Target, a MarR family transcriptional regulator from Mycobacterium: MSTTDAAALRRRSRVAFGQDYQLEVMLLVADAEGVVHQKAVAAELGLSPSNVQTPWDRLVDLGLLTFELRDKGRHKCFKRARSSGWEYARELAGSLWQSHPTYWQAEI

Starting nanobody: EVQLQASGGGLVQAGGSLRLSCAASRSSSLLLPMGWYRQAPGKQRELVASISINGRTNYPDSVKGRFAISRDNAENTVYLQMNSLKPEDTAVYYCNTVTIKFQEFWGQGTQVTVSS

A model of the two together, with the target as the first chain:
């Protein structure tokens, strides 16, 4: 179950964004309130910082994460920008279970 | 790590209503799908309702139009409104979810008994 779900979500990420972890990074960023940190997102996903680096940089380059410095000498902090891209990420993830046999095919 | 606590079951007359709740203990974990399953004695556990992270719902024909699932993402809680209950709805009802880490968690269940 869990291995199949992970592979299916990451396949969806590859189809939509060309990157294995883009979708799950976007899902966590979309759910965040206030400031987001790259290291915290990686930890929540159980991924290495290097796995999250490309997805993160893409969001920054697209202006979907905007740099915000809160305190002198602190690690970089970001805020999520408003975008329909967050709803799109949720739609992509949500449609997975509608077409996935395990969750749709409980009735026979 | 995630604990699901289901509540709201009980004894109800046929035609009545019940509302089940299932709250997750970990508020910071992102829950992808959430759902309700039921198991009557001697039968296999079956899906009763599911709701995706974007709010789309799914129901088997046996409960469609009578049951409604909803979720509150801020509270990590899923609900099942059960209307027009029938004796065949009698079962233990279990909630379930899959986290962003693709770990599946189940509640311990709540008994629903519908008398004629």
């Amino acid at each position: 179950m869990s291995t199949t779900d992970a592979a299916a979500l990451r396949r969806r990420s590859r189809v939509a964004f060309g990157q294995d972890y883009q979708l799950e990074v976007m899902l966590l960023v979309a759910d965040a309130e206030g400031v987001v940190h790259q290291k915290a997102v990686a930890a929540e996903l159980g991924l290495s910082p290097s796995n999250v680096q490309t997805p993160w940089d893409r969001l920054v380059d697209l202006g979907l994460l905007t740099f915000e410095l809160r305190d002198k000498g602190r690690h970089k902090c970001f805020k999520r920008a408003r975008s329909s891209g967050w709803e799109y990420a949720r739609e992509l993830a949500g449609s997975l279970w509608q077409s996935h046999p395990t969750y749709w095919q409980a009735e026979i | 790590e995630v604990q699901l606590q289901a509540s709201g079951g009980g004894l109800v007359q046929a035609g009545g209503s019940l509302r089940l709740s299932c709250a997750a203990s970990r508020s910071s974990s992102l829950l992808l799908p959430m759902g309700w399953y039921r198991q009557a004695p001697g039968k296999q556990r079956e899906l009763v309702a599911s709701i995706s992270i974007n709010g789309r719902t799914n129901y088997p024909d046996s409960v469609k139009g009578r049951f409604a699932i909803s979720r509150d993402n801020a509270e990590n809680t899923v609900y099942l409104q059960m209307n027009s209950l029938k004796p065949e709805d009698t079962a233990v009802y279990y909630c379930n979810t899959v986290t962003i880490k693709f770990q599946e968690f189940w509640g311990q269940g709540t008994q629903v008994t519908v008398s004629s």

The site was mostly helical and brought together the target's N-terminal region, the area around Leu27 and Leu45, and the stretch from Arg90 to Gln98. The nanobody met it with all three CDR loops. Residues are numbered sequentially along each chain, not by an antibody scheme.

All structures and effects on binding described here came from computation, and none was measured. Every mutation was made in the nanobody, and each mutant was compared with the parent sequence, meaning the best design up to that point.

## Leu30 to Ser and Leu32 to Gln

With Leu30 to Ser and Leu32 to Gln in CDR1, engagement with the target was predicted to fade sharply. Leu30 had rested against target Leu27, Leu28 and Asp31, and Leu32 against target Trp97. The mutant could not be placed with confidence. Two polar side chains probably covered this largely greasy surface poorly, though their effects could not be separated.

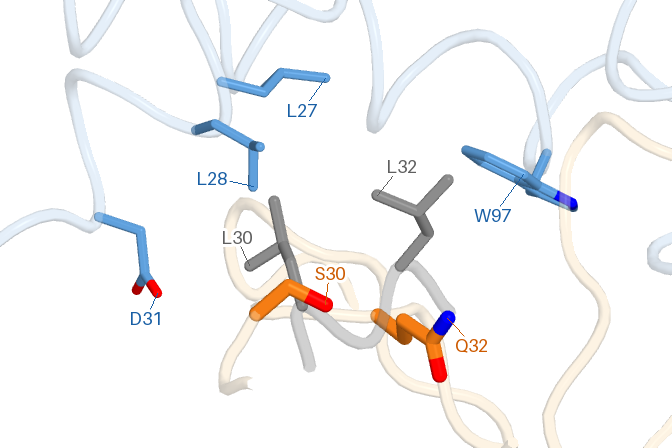
Leu30 to Ser and Leu32 to Gln on the parent's pose near target Leu27, Leu28, Asp31 and Trp97, with old side chains gray, new ones orange and target residues blue. Each close-up shows one of several predicted models, with close polar atoms joined by dashes; the description keeps to bonds found in a majority of the models.

## Asn54 to Thr

The Asn54 to Thr mutant looked like a large step backward in predicted binding. In CDR2, Asn54 had lain against target Arg90 and Glu91, and with Thr no reliable binding mode emerged. Both residues are small and polar, but Thr branches next to the backbone, which may have suited the loop or the adjoining helix less well.

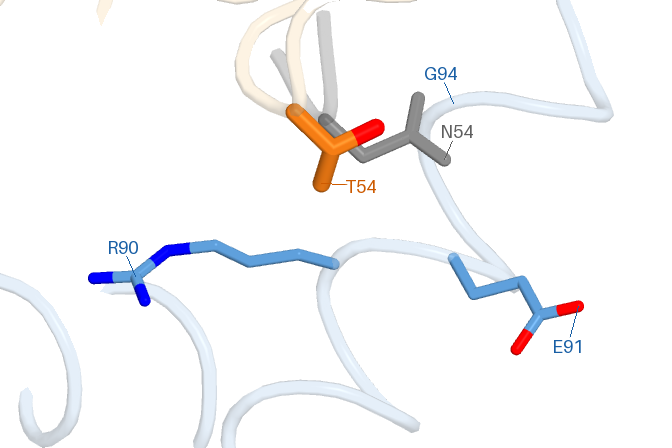
Asn54 to Thr on the parent's pose, beside target Arg90, Glu91 and Gly94.

## Pro33 to Leu

Introduced into the parent sequence, Pro33 to Leu produced a large gain in predicted binding. This CDR1 proline had touched target Trp97 and Tyr103. Leu kept only Trp97, but the pose shifted: nanobody Val98 reached Trp97 as well, and nanobody Phe102 added target Thr4 and Leu96. A longer hydrophobic side chain, with a freer backbone, may have let the nanobody settle more closely around the tryptophan. This mutant became the parent sequence.

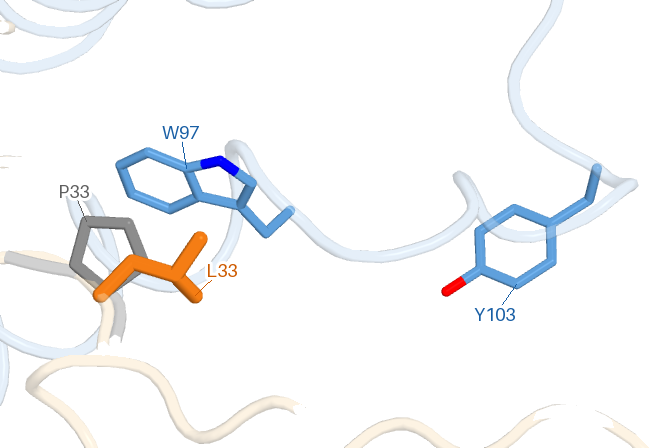
Pro33 to Leu, with target Trp97 and Tyr103.

## Ser52 to Gly

As for Ser52 to Gly, computed binding was essentially unaffected. This CDR2 position lost its contact with target Gly94, which nanobody Asn54 took up while leaving target Arg90. Nanobody Arg56 formed a salt bridge with target Glu91, and Leu30 let go of target Leu28. Gains and losses may have cancelled, and the mutation was not kept.

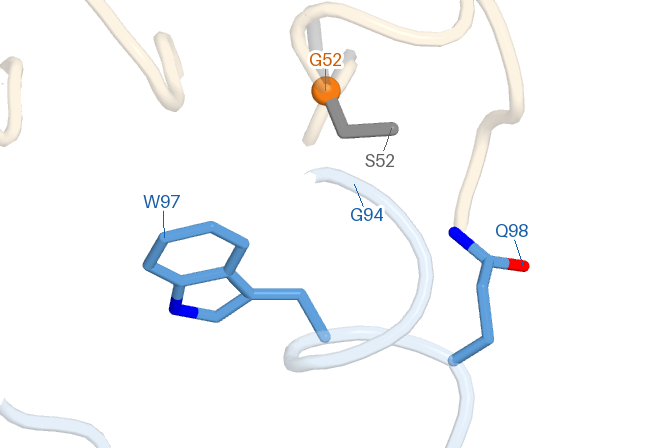
Ser52 to Gly, with target Gly94, Trp97 and Gln98.

## Phe102 to Tyr

The Phe102 to Tyr mutant's modelled engagement with the target weakened greatly. Phe102 in CDR3 had bridged target Thr4, Asp5, Ala6 and Leu9 on one side and Leu96 and Trp97 on the other. Tyr retained only Asp5, Ala6 and Leu9. The added hydroxyl needs both room and a hydrogen-bond partner, and it probably kept the ring from seating in this mostly nonpolar recess.

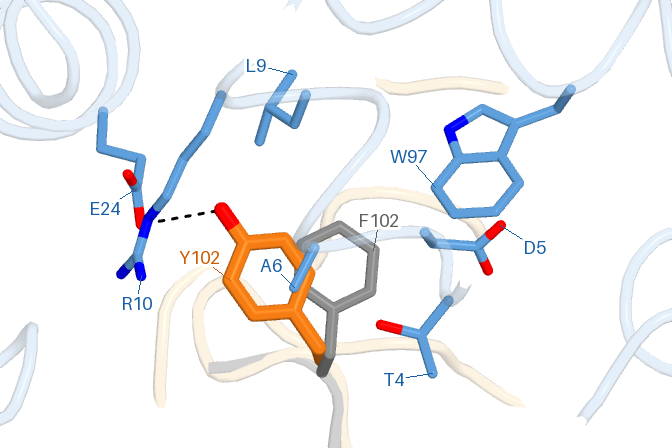
Phe102 to Tyr, with target Thr4, Asp5, Ala6, Leu9, Arg10, Glu24 and Trp97.

## Ser52 to Ala and Lys101 to Arg

The mutant combining Ser52 to Ala with Lys101 to Arg looked like an improvement in predicted binding. Ala52 stayed against target Gly94, where a methyl group plausibly suited the exposed helix surface. In CDR3, Lys101 had only grazed target Glu44 and Leu45, whereas Arg lay firmly along Leu45.

Nanobody Asn54 again moved from target Arg90 to Gly94, and the salt bridge from Arg56 to target Glu91 appeared. Both changes had come with Gly52 for no net benefit, so they were unlikely to be the whole explanation. Neither mutation could be credited alone, and both entered the parent sequence.

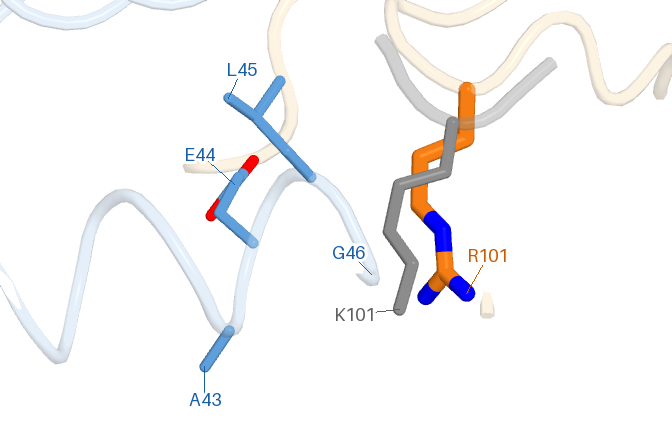
Lys101 to Arg, with target Ala43, Glu44, Leu45 and Gly46.

## Leu32 to Arg and Ile100 to Val

Placed in the parent sequence, Leu32 to Arg and Ile100 to Val caused a large loss in computed binding. Leu32 had touched target Trp97, and Ile100 in CDR3 had covered target Leu27, Leu28 and Leu45. The mutant had no dependable pose. Arg brought charge to a hydrophobic contact and Val shortened the reach toward the leucines, so either could have been responsible.

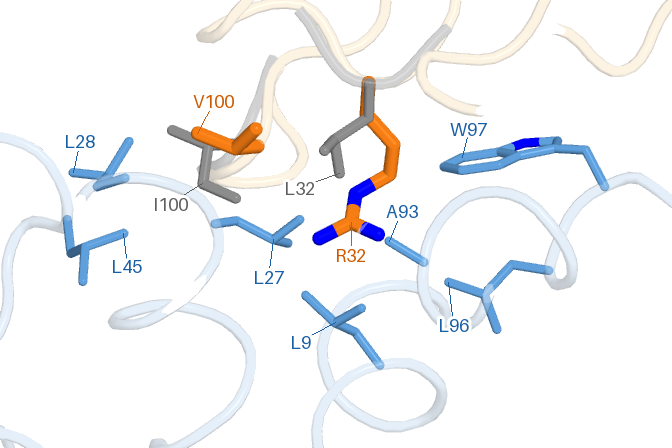
Leu32 to Arg and Ile100 to Val on the parent's pose, with target Leu9, Leu27, Leu28, Leu45, Leu96 and Trp97.

## Val98 to Ile and Gln103 to Arg

On the matter of Val98 to Ile and Gln103 to Arg, predicted binding stayed about level. Both lay in CDR3. Ile met target Trp97 as Val had, and neither Gln nor Arg at 103 held a lasting contact. The extra carbon and charge apparently found nothing new to engage, and the parent sequence stood.

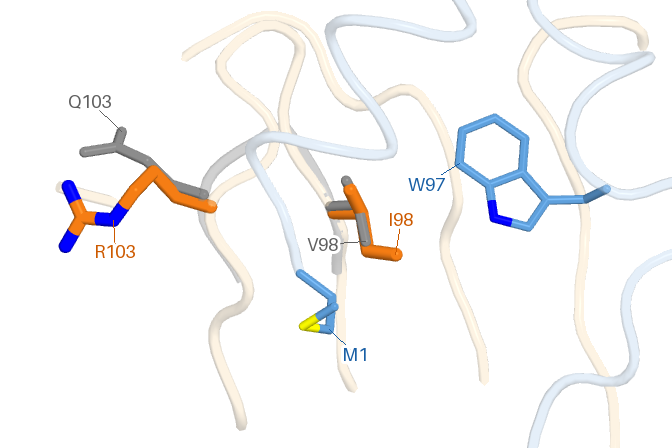
Val98 to Ile and Gln103 to Arg, with target Met1 and Trp97.

## Leu33 to Val and Asn54 to Phe

With Leu33 to Val and Asn54 to Phe, the expected engagement fell steeply. Leu33 had leaned on target Trp97 and Asn54 on target Glu91 and Gly94, but the mutant's position was left uncertain. Val may have been too short for the tryptophan, or Phe too bulky beside the helix. The earlier Thr mutant had already shown position 54 to be sensitive.

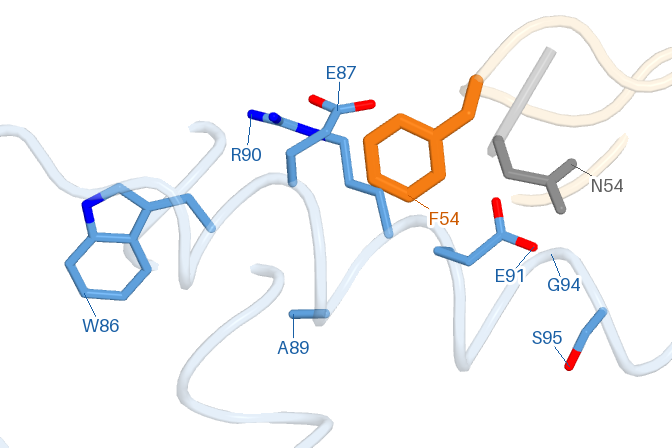
Asn54 to Phe on the parent's pose, near target Trp86, Arg90, Glu91, Gly94 and Ser95.

## Leu32 to Ile and Ile53 to Gln

The mutant carrying Leu32 to Ile and Ile53 to Gln looked like a major setback for predicted binding. Leu32 had met target Trp97, and Ile53 in CDR2 had sat against target Arg90 and Ala93. No convincing complex was obtained. Gln may have been too polar for the alanine and the arginine's carbon chain, although the different branching of Ile32 could also have mattered.

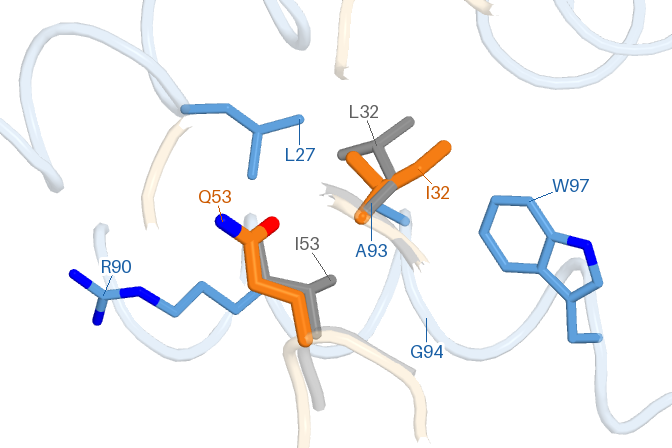
Leu32 to Ile and Ile53 to Gln on the parent's pose, with target Leu27, Arg90, Ala93, Gly94 and Trp97.

## Ser28 to Gly and Leu30 to Gln

Added to the parent sequence, Ser28 to Gly and Leu30 to Gln produced a large drop in modelled binding. Position 28 in CDR1 had no steady contact before or after. The nanobody adopted a different pose, in which Gln30 hydrogen-bonded to target Ser83 and the backbone of Ser84, replacing the contacts of Leu30 with target Leu27, Leu28 and Asp31. Losing that hydrophobic contact was the likelier cause, but Gly could also have loosened the loop.

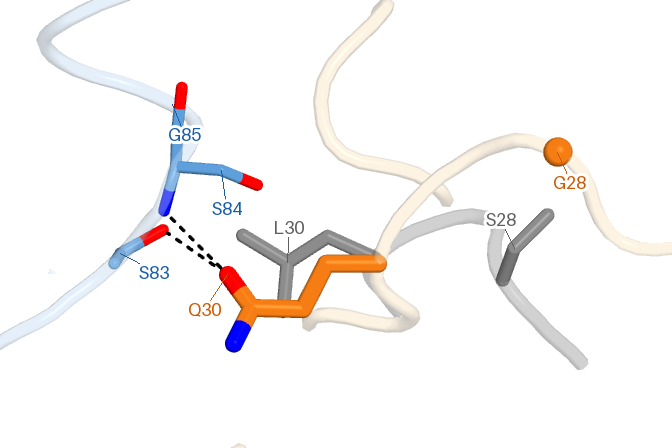
Ser28 to Gly and Leu30 to Gln, with the parent laid onto the mutant's pose near target Ser83, Ser84 and Gly85.

## Ser28 to Arg

For Ser28 to Arg, computed binding was about unchanged. Ser had made no regular contact, and Arg only brushed target Glu44. The opposite charges were probably too loosely paired at this edge of the site to help, and Ser was retained.

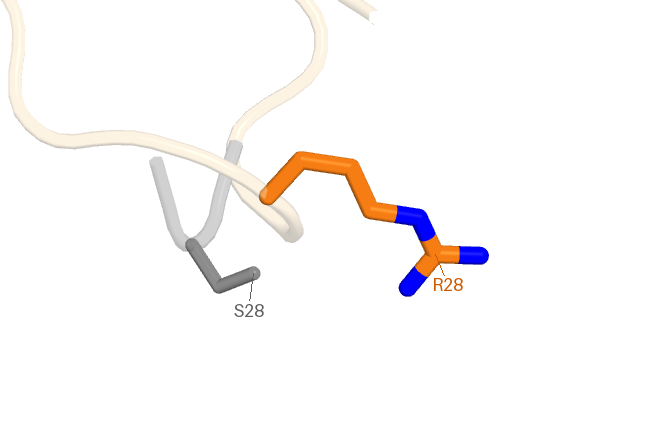
Ser28 to Arg, with no target residue near enough to be drawn.

## Thr57 to Asp

The Thr57 to Asp mutant's engagement with the target was predicted to remain steady. Neither side chain at this CDR2 position touched the target consistently, so the new negative charge presumably stayed in solvent. The mutation was not carried forward.

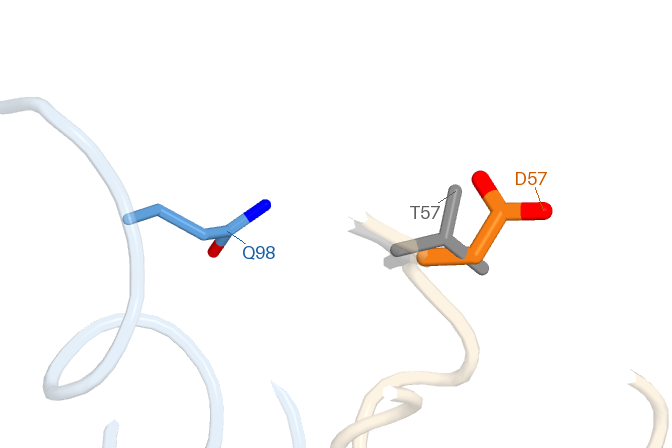
Thr57 to Asp, with target Gln98.

## Asn58 to Met and Ile100 to Phe

Together, Asn58 to Met and Ile100 to Phe looked like a long step backward in computed binding. Asn58 in CDR2 had hydrogen-bonded to the backbone of target Trp97, and Ile100 had fitted among target Leu27, Leu28 and Leu45. The mutant could not be positioned reliably. Met lacked the amide for that bond and Phe may have crowded the leucines, but the share of each was unknown.

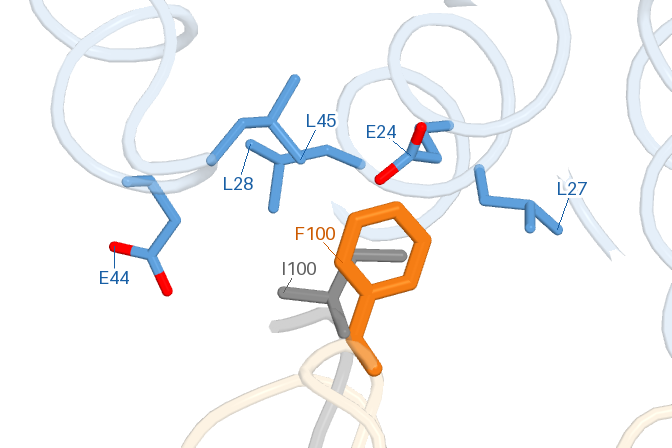
Ile100 to Phe, with target Glu24, Leu27, Leu28, Glu44 and Leu45.

## Phe102 to Met

In the parent sequence, Phe102 to Met produced no net change in predicted binding. Met reached the same target residues as Phe: Asp5, Ala6, Leu9, Leu96 and Trp97. Nanobody Leu32 also picked up target Leu9, and Ile100 target Glu24. Taken with the Tyr mutant, this suggested that the recess needed nonpolar bulk but not necessarily a ring. Phe was kept.

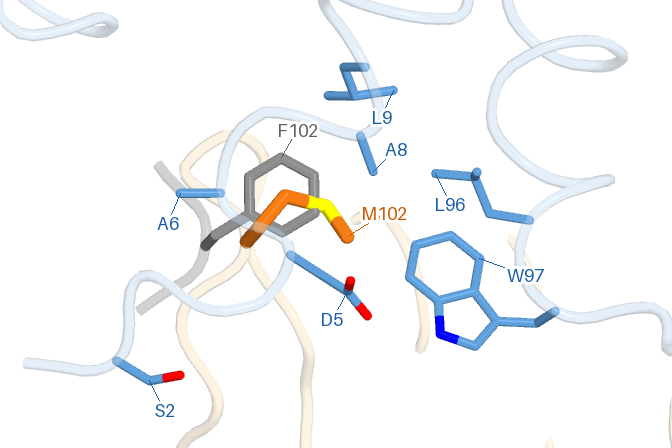
Phe102 to Met, with target Asp5, Ala6, Leu9, Leu96 and Trp97.

## Val98 to Ile

With Val98 to Ile alone, modelled binding was unaffected. Either branched side chain contacted target Trp97, in agreement with the earlier double mutant. The position seemed to have room for another carbon without rewarding it, and Val stayed.

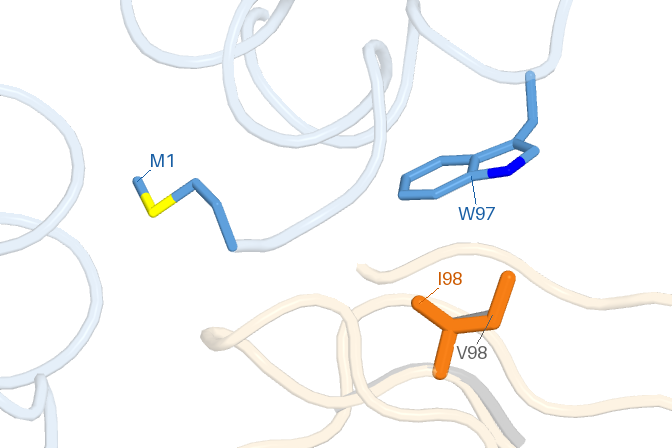
Val98 to Ile, with target Met1 and Trp97.

## Asn58 to Gln

The Asn58 to Gln mutant's predicted engagement held roughly constant. Gln preserved the hydrogen bond to the backbone of target Trp97, which suggested that the amide could do its job from either chain length. The parent sequence was left as it was.

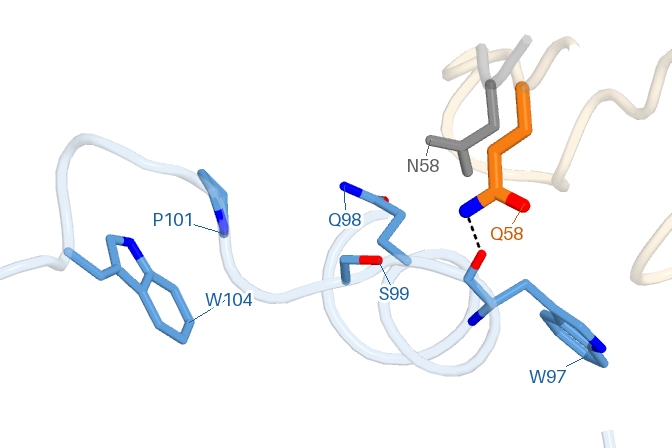
Asn58 to Gln, with target Trp97, Gln98, Ser99, Pro101 and Trp104.

## Ile100 to Glu

Honestly, the Ile100 to Glu mutant looked far worse in predicted binding. Ile had nestled among target Leu27, Leu28 and Leu45, and with Glu no trustworthy pose remained. Burying a carboxylate among leucines is costly, and nearby target Glu24 and Glu44 may have added repulsion. This single mutation showed that position 100 mattered in its own right.

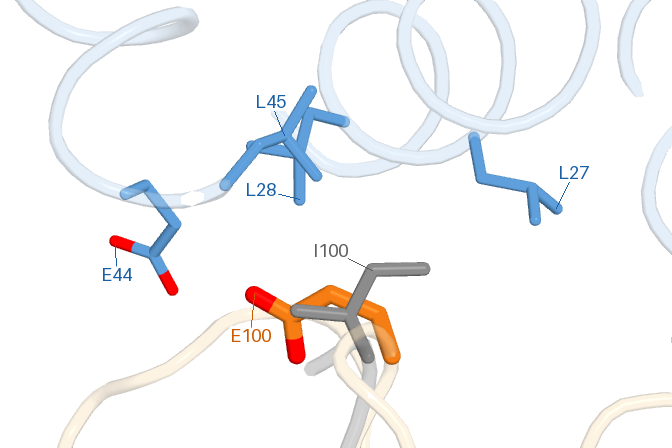
Ile100 to Glu on the parent's pose, with target Leu27, Leu28, Glu44 and Leu45.

## Arg101 to Leu

Introduced into the parent sequence, Arg101 to Leu left computed binding about the same. Leu lay against target Leu45 as Arg had, while the salt bridge between nanobody Arg56 and target Glu91 disappeared. The contact at 101 therefore seemed to rely more on carbon than on charge, and the salt bridge appeared dispensable. Arg was retained.

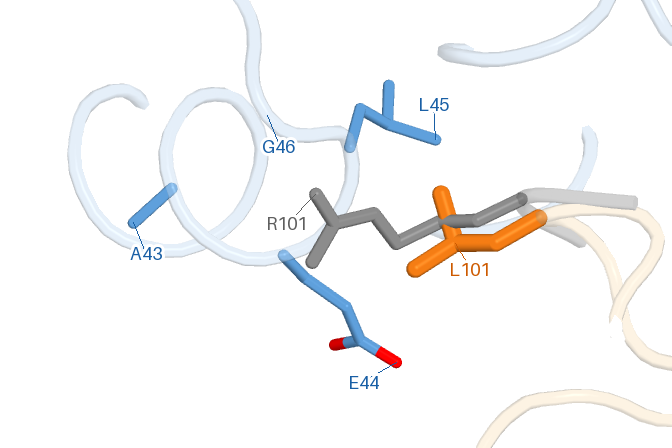
Arg101 to Leu, with target Ala43, Glu44, Leu45 and Gly46.

## The resulting design and its site

The best design overall carried Pro33 to Leu, Ser52 to Ala and Lys101 to Arg. Its interface was modelled with confidence, and its predicted binding was far better than that of the starting nanobody.

Final sequence: EVQLQASGGGLVQAGGSLRLSCAASRSSSLLLLMGWYRQAPGKQRELVASIAINGRTNYPDSVKGRFAISRDNAENTVYLQMNSLKPEDTAVYYCNTVTIRFQEFWGQGTQVTVSS

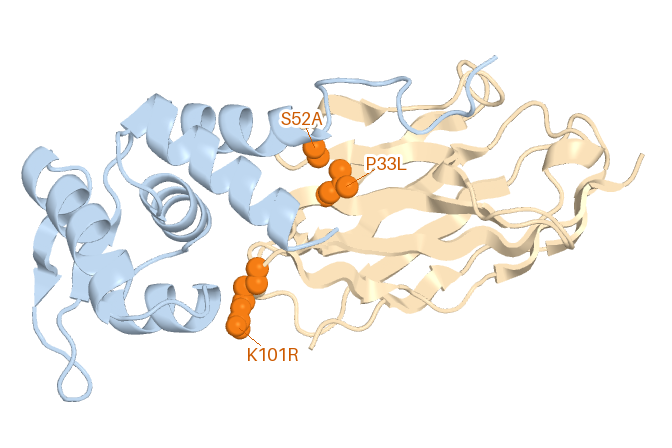
The whole final complex, with the target pale blue, the nanobody pale orange and the side chains that differ from the start as orange spheres.

The predictions favored hydrophobic coverage of two neighboring patches. Around target Trp97 lay nanobody Leu32, Leu33, Val98 and Phe102, the last also reaching target Leu9 and Leu96. Leu was much preferred to Pro at 33, while Val or Ile served at 98, and Phe or Met at 102. The patch of target Leu27, Leu28 and Leu45 was covered by nanobody Leu30 and Ile100, with Arg or Leu at 101 alongside.

Along the target helix from Arg90 to Trp97, the favored nanobody residues were a small side chain at 52, Ile at 53, Asn at 54, and Asn or Gln at 58 for the backbone hydrogen bond. The case for Leu30, Leu32 and Ile53 was less direct, because they were only ever replaced in double mutants.

The clearest things to avoid were Glu at 100, Tyr at 102 and Thr at 54, each of which alone sharply lowered predicted binding. Adding charge at the peripheral nanobody positions 28, 57 and 103 brought no computed benefit. What the predictions favored most was a close nonpolar fit around the target's tryptophan and leucines.